# A two-helix minibinder against an OmpH family protein

The target, an OmpH family outer membrane protein from Chryseolinea, presents a long, mostly helical site where aromatic and aliphatic side chains sit among glutamines and charged residues. A binder has to cover the nonpolar surface without stranding the polar groups beside it.

Target sequence: MKSSSFLKKLTLVCTGLLMAFASSAQPGPVKSGFARVEYILSQLPEIRQIESTMQSLQKQLENQVQAKNEELKKKYAEFIKIGPTAPEAVRNNAQRELQQLQENLEILQQDAQTTLEKKQTQLIEPVYVKIGKTIEDVAKENGFQLVFSDQTGGGRMLLYGDPLLDISDLVLKKMGVVAKTPGNGTGN

The starting design has 67 residues, forming two helices joined by a loop: SEELAEELLEVAKQAFEDFEEVQELIMRIYRDHPFDDNEEVRELQQEMRGFFTLFFELYDLLAELLQ

Structure prediction before any mutation:
Amino acid sequence: MKSSSFLKKLTLVCTGLLMAFASSAQPGPVKSGFARVEYILSQLPEIRQIESTMQSLQKQLENQVQAKNEELKKKYAEFIKIGPTAPEAVRNNAQRELQQLQENLEILQQDAQTTLEKKQTQLIEPVYVKIGKTIEDVAKENGFQLVFSDQTGGGRMLLYGDPLLDISDLVLKKMGVVAKTPGNGTGN
Amino acid sequence: SEELAEELLEVAKQAFEDFEEVQELIMRIYRDHPFDDNEEVRELQQEMRGFFTLFFELYDLLAELLQ
């Protein structure tokens, strides 16, 4: 009789222990967050430097195209002065030079486009990498297992996000950006 | 003839004024949309090539006639 009661107590303790282990072995809920990546980007001081650099490069390329256009204008005026009664070799050389300058102007304009696109990508890509690494760090520090972008391909990806799951301000804080107080802190 | 040569030169001047206007338009477009891939700019560049092609064809024809 005592051994039967002892076995019942032992069975209950072992069952309770197994239930406790089973409960602790369950995977916890996935903690997910989201980040407004384009908003984060827009708040970084680097974006103003990138914009200034791009504007300066654009101005430089506009000046190069304008200089080439003035060269073409000058050569065309010289061609008109030659006239159709000049020796054929002189006319053909001047014509060839004008055609070459026109083609070079179009190439310069197309190369300017490529130059601006390449430079913008070169300047912005490291900033996206830095944002990505900071999101990863913030996620690990705060126990997030997944973090979604609110946008993909320029479109809205996230239809609703609880503001408590928005890590954007934590990311900005980690990057050393201070949230600005609207309209009041300037001391006009 | 001399008269035909002067007529060609006036056509050449007009073609170049048209080229200048088109090029100025392209530069205004680029100031608003910095060298973006733009269908309007490509059409204007094609128009410029047309002006040069026409001018040189007419100029060569005139040179042949004055030979």
């Amino acid at each position: 009789m005592k051994s039967s009661s002892f076995l019942k107590k032992l069975t209950l303790v072992c069952t309770g222990l197994l239930m406790a282990f089973a409960s602790s072995a369950q995977p916890g809920p996935v903690k997910s967050g989201f980040a407004r990546v384009e908003y984060i980007l827009s708040q970084l001081p680097e974006i103003r430097q990138i914009e200034s650099t791009m504007q300066s490069l654009q101005k430089q390329l506009e000046n190069q195209v304008q200089a080439k256009n003035e060269e073409l204008k000058k050569k065309y005026a010289e061609f008109i002065k030659i006239g159709p009664t000049a020796p054929e070799a002189v006319r053909n050389n001047a014509q060839r030079e004008l055609q070459q300058l026109q083609e070079n102007l179009e190439i310069l304009q197309q190369d300017a486009q490529t130059t601006l696109e390449k430079k913008q990508t070169q300047l912005i890509e490291p900033v996206y990498v830095k944002i990505g690494k900071t999101i990863e760090d913030v996620a690990k520090e705060n126990g997030f297992q997944l973090v979604f972008s609110d946008q993909t391909g320029g479109g809205r990806m996230l239809l609703y996000g609880d503001p408590l799951l928005d890590i954007s301000d934590l990311v900005l804080k980690k990057m050393g950006v201070v949230a600005k107080t609207p309209g009041n802190g300037t001391g006009n | 003839s001399e008269e035909l040569a002067e007529e060609l030169l006036e056509v050449a001047k007009q073609a170049f004024e048209d080229f200048e206007e088109v090029q100025e338009l392209i530069m205004r477009i680029y100031r608003d949309h910095p060298f973006d891939d733009n269908e309007e700019v490509r059409e204007l560049q094609q128009e410029m090539r047309g002006f040069f092609t026409l001018f040189f064809e007419l100029y060569d024809l005139l040179a042949e006639l004055l030979q």

All structures and outcomes here are computed predictions, untested by experiment. Each candidate is an edit to the incumbent, the best binder so far, and is compared with it.

## The helix faces

In this model, Y59->W appears to leave the binder no better or worse at binding the target. In helix 2, the tyrosine lies against target F79, G83 and P84 and hydrogen-bonds to the G83 backbone. Tryptophan gives up that bond but reaches target I80, while binder A12 loses touch with I80. The changes may cancel, and Y59 stays.

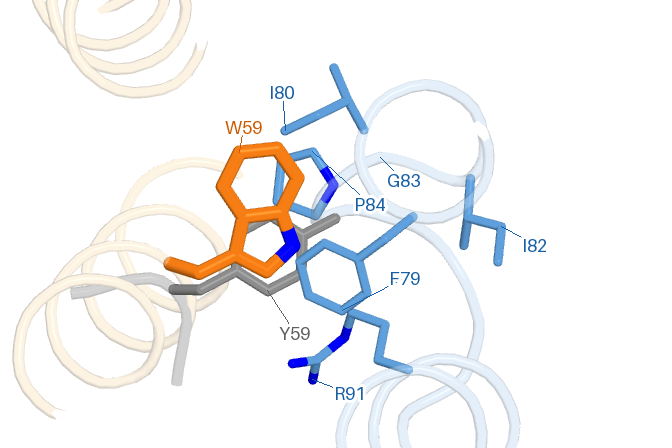
Y59->W near target F79, I80, G83 and P84, with the old side chain in gray, the new one in orange and target residues in blue. In every panel, a dashed line is a polar contact in that particular model; the description keeps to bonds found in a majority of the models.

R31->K has no appreciable predicted effect on binding. Near the end of helix 1, the arginine only grazes target Q58 and E62, and lysine makes no consistent contact. There seems to be little to lose in this pose, and R31 is retained.

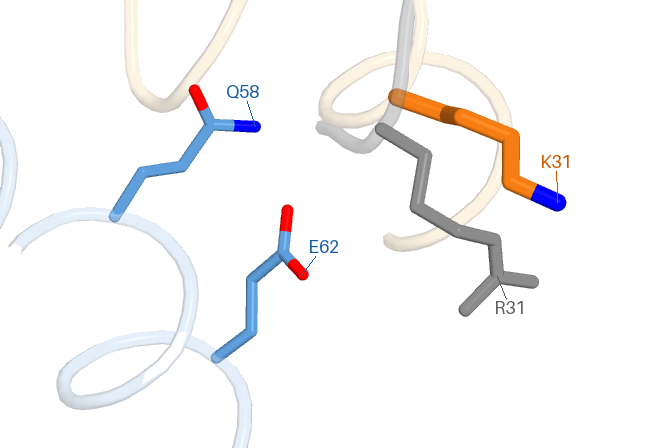
R31->K near target Q58 and E62.

Probably, F19->Y leaves the binder holding the target just as tightly. Either ring rests on target L72 from helix 1, and the added hydroxyl finds no target partner. Binder Q23 loses contact with target N69 at no evident cost. The incumbent stands.

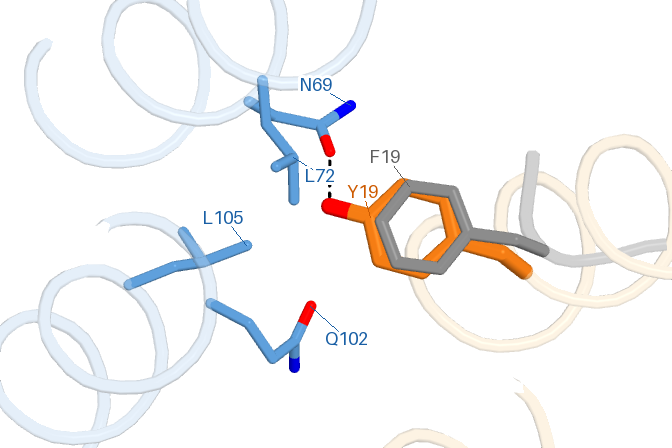
F19->Y near target N69, L72, Q102 and L105.

For the F16->L variant, predicted affinity stays level with the incumbent's. Leucine meets target K73 and Y76 from helix 1 as phenylalanine does, although binder A12 loses its backbone hydrogen bond to Y76. Nonpolar bulk may matter more here than aromaticity. F16 remains.

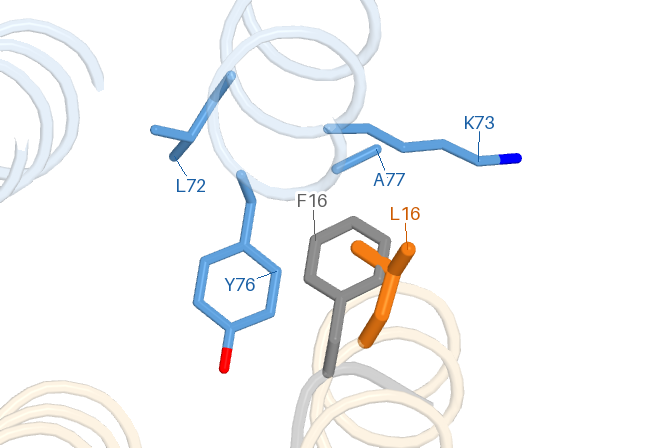
F16->L near target L72, K73 and Y76.

The L62->F mutation is predicted to spare affinity for the target. Late in helix 2, leucine touches target P84, whereas phenylalanine has no stable contact. This suggests that the peripheral contact contributes little. The edit is not adopted.

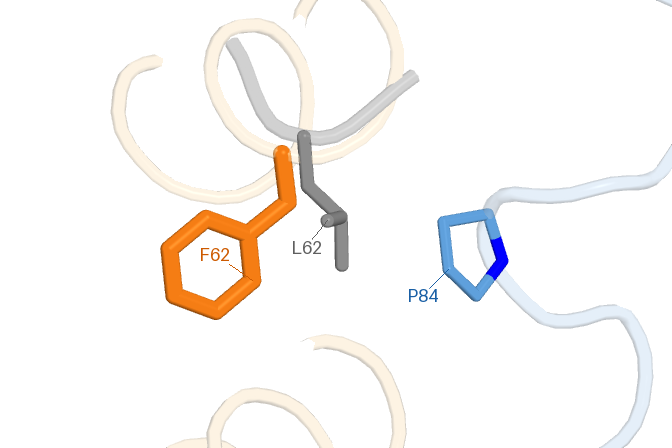
L62->F near target P84.

## The loop and helix 1

P34->L probably impairs binding. The loop proline sits against target Q58, but with leucine the model cannot place the binder reliably, so there are no new contacts to interpret. Proline restricts the backbone and may hold the turn between the helices in shape. It stays.

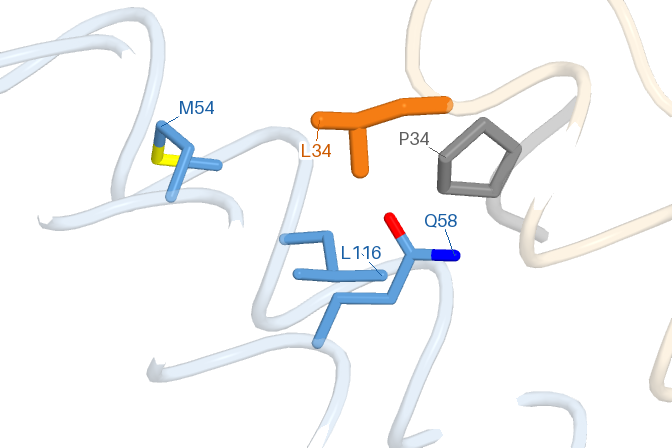
P34->L near target M54, Q58 and L116.

In this model, Y30->L appears to leave the binder much better at binding the target. Both side chains contact target Q109 from the end of helix 1, so the differences lie elsewhere. Binder K13 takes over from A12 at target I80, binder Q23 moves from target N69 to L105, and binder R31 settles against target E62. The salt bridge from binder E20 to target K73 is lost.

A plausible reading is that the smaller side chain lets the whole helix seat more comfortably. This candidate becomes the incumbent.

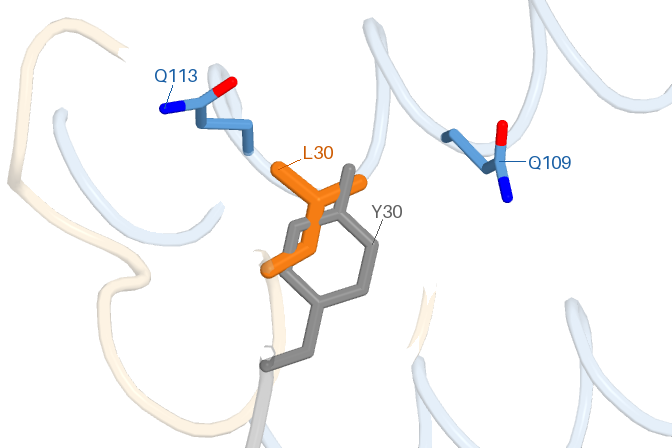
Y30->L near target Q109 and Q113.

A12->G is predicted to be strongly unfavorable for binding. The helix 1 alanine now only brushes target I80. Glycine gains a backbone hydrogen bond to target Y76, while binder K13 leaves I80 and binder D60 loses its salt bridge to target R91. These mixed changes hardly explain so large a drop; glycine's tendency to destabilize helices may. A12 is kept.

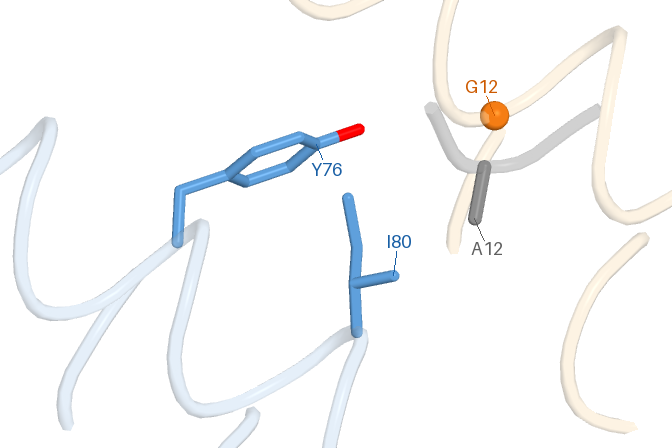
A12->G near target Y76 and I80.

Probably, M27->E leaves the binder attached just as tightly. Methionine spreads from helix 1 across target V65, Q66 and N69, whereas glutamate makes only glancing contact with target V65 and Q109. Binder E20 regains its salt bridge to target K73, which may compensate. The incumbent is unchanged.

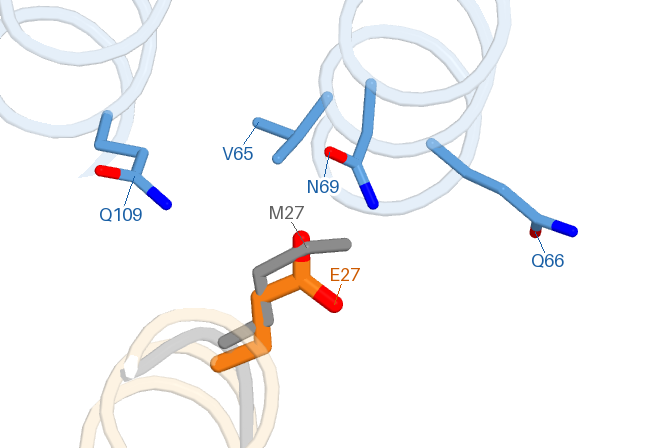
M27->E near target V65, Q66, N69 and Q109.

## The junction with helix 2

For the N38->R variant, predicted affinity rises above the incumbent's. At the start of helix 2, asparagine scarcely reaches target Q113. Arginine lies along Q113, hydrogen-bonds to target T114 and forms a salt bridge with target E117. Its length and positive charge appear well matched to this polar, acidic patch.

Elsewhere, binder F16 gains contact with target L72 and binder I26 with target Q109, while binder L8 and L9 leave target P84 and I80. The new incumbent carries Y30->L + N38->R.

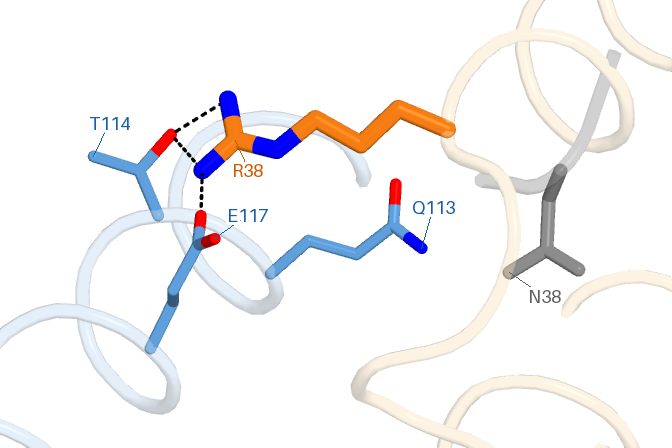
N38->R near target Q113, T114 and E117.

The P34->G mutation is predicted to compromise affinity severely. The loop proline now rests on target L116, and the glycine variant yields no trustworthy placement. Since a larger and a smaller replacement both fare worse, proline's backbone constraint seems a likelier explanation than its size. P34 is retained.

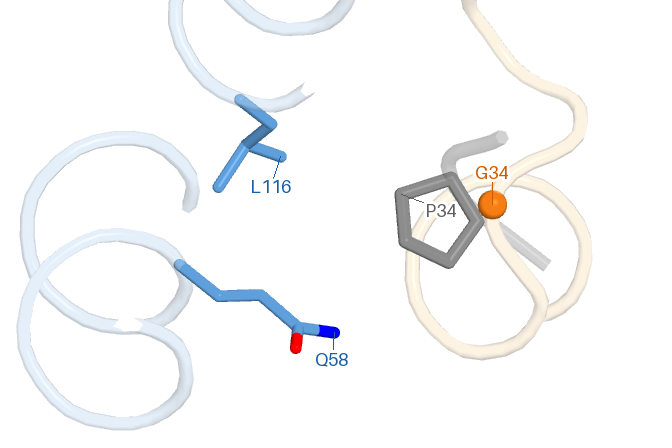
P34->G near target Q58 and L116, with the variant laid onto the earlier design's pose.

## Along both helices

F16->Y probably impairs binding. Phenylalanine now contacts target L72 and Y76. Tyrosine keeps Y76 but trades L72 for target K73, hydrogen-bonding to its backbone. Binder L62 and L66 also lose target P84 and T85, despite gains along helix 1. Given that leucine is tolerated in the starting design, the hydroxyl may be what draws the helix into a poorer position. F16 stays.

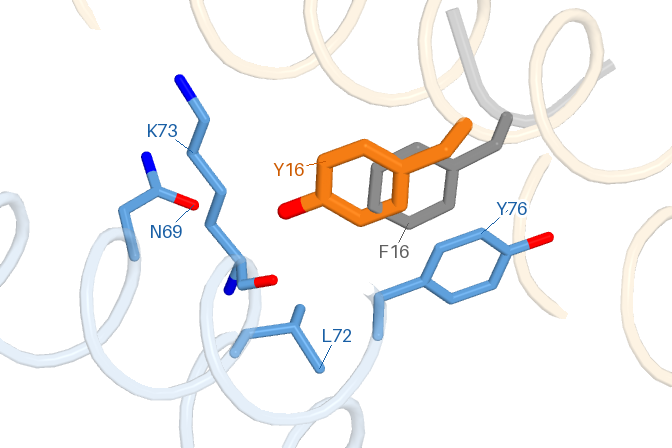
F16->Y near target L72, K73 and Y76.

In this model, Q23->N appears to leave binding no better or worse. Midway along helix 1, glutamine touches target N69 and L105. The shorter amide hydrogen-bonds to target Q109 instead, apparently an even exchange in these polar surroundings. The incumbent holds.

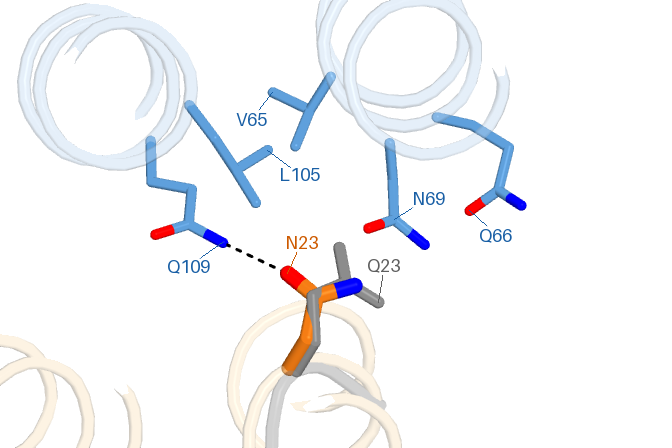
Q23->N near target N69, L105 and Q109.

Y59->W, applied to the present incumbent, has no appreciable predicted effect. Tryptophan preserves the contacts with target F79, G83 and P84 and adds I80, while binder R38 no longer lies against target Q113. Either aromatic seems adequate for this patch, and Y59 remains.

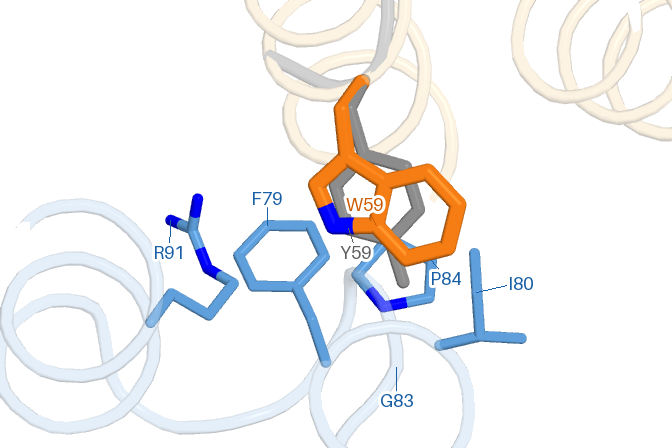
Y59->W near target F79, I80, G83 and P84.

Probably, R31->K on this incumbent leaves the binder gripping the target just as tightly. Arginine now makes a backbone hydrogen bond to target Q58 and a salt bridge with target E62. Lysine keeps the backbone bond and still touches E62, without the bridge, so that charge pair appears dispensable. R31 is left in place.

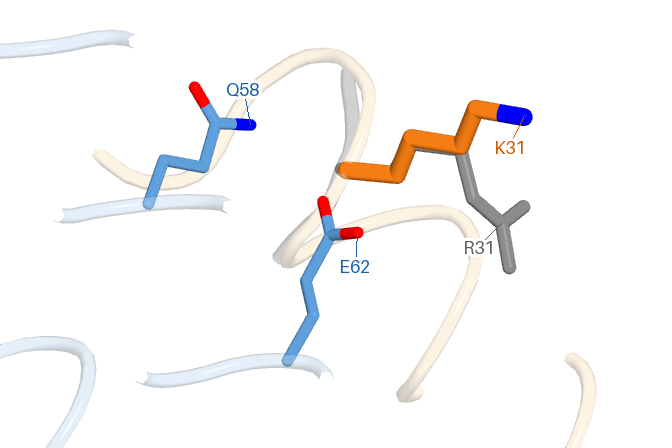
R31->K near target Q58 and E62.

For the F56->S variant, predicted affinity falls far below the incumbent's. The ring projects from helix 2 against target F79, Q95 and L98, while serine makes only marginal contact with Q95. Binder F16 and F19 also lose target L72 and Q102, respectively. A small polar side chain presumably leaves this largely hydrophobic patch uncovered. F56 is kept.

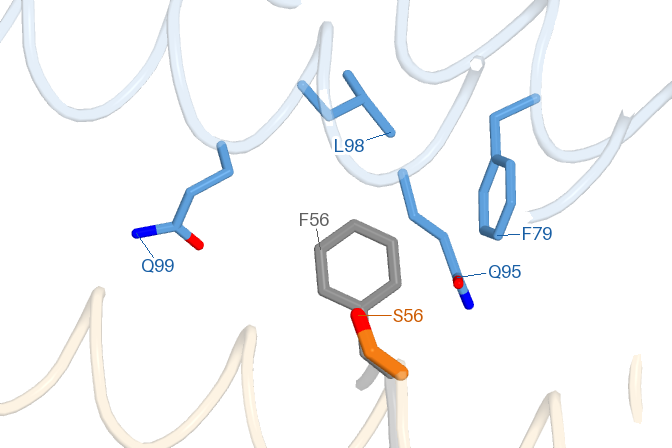
F56->S near target F79, Q95, L98 and Q99.

The I26->M mutation is predicted to compromise affinity heavily. Both residues touch target Q109 from helix 1, so the direct contact does not explain the result. Binder L30 shifts from target Q113 to E62, and binder F16 and F19 again lose target L72 and Q102. Branched isoleucine may brace the helix in a way that flexible methionine cannot. I26 stays.

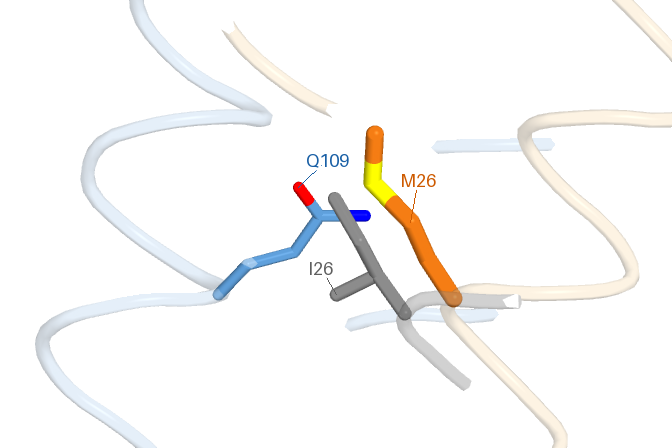
I26->M near target Q109.

F55->L probably impairs binding. From helix 2, phenylalanine spans target Y76, F79 and I80, but leucine reaches only Y76. Binder F16, F19 and F52 also lose target contacts, though binder E20 recovers its salt bridge to target K73. The broad ring seems necessary to cover this cluster, and the edit is dropped.

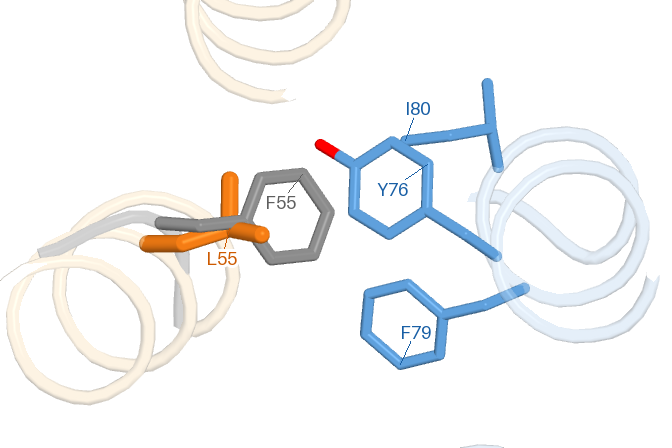
F55->L near target Y76, F79 and I80.

## The interface as a whole

The best design is Y30->L + N38->R. It has a confidently modelled interface and is predicted to bind far better than the starting design.

Its sequence: SEELAEELLEVAKQAFEDFEEVQELIMRILRDHPFDDREEVRELQQEMRGFFTLFFELYDLLAELLQ

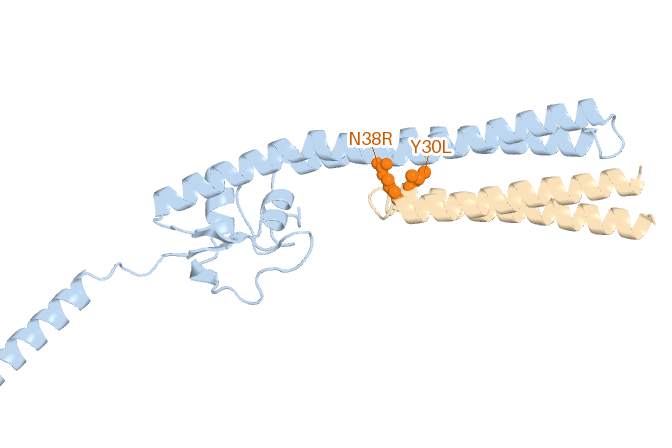
The whole complex, with the target in pale blue, the binder in pale orange and the side chains that differ from the start as orange spheres.

The predictions favor large aromatic side chains over the target's hydrophobic patch: binder F55 across target Y76, F79 and I80, and binder F56 against target F79, Q95 and L98. Shrinking either is costly. Beside them, binder position 59 accepts tyrosine or tryptophan, while position 16 favors phenylalanine over tyrosine and tolerates leucine in the starting design.

At the other end, the predictions favor leucine over tyrosine at binder position 30, isoleucine over methionine at 26, and arginine at 38 to reach target T114 and E117. They also favor keeping binder P34 and A12, probably for backbone shape, and avoiding glycine at both.

Binder positions 19, 23, 27, 31 and 62 tolerate the substitutions tried. Binder F52, Q45 and R49 contact the target's helix from L98 to Q110 but are untested. An added hydrogen bond or salt bridge does not by itself signal better predicted binding, particularly when contacts slip elsewhere along the helices.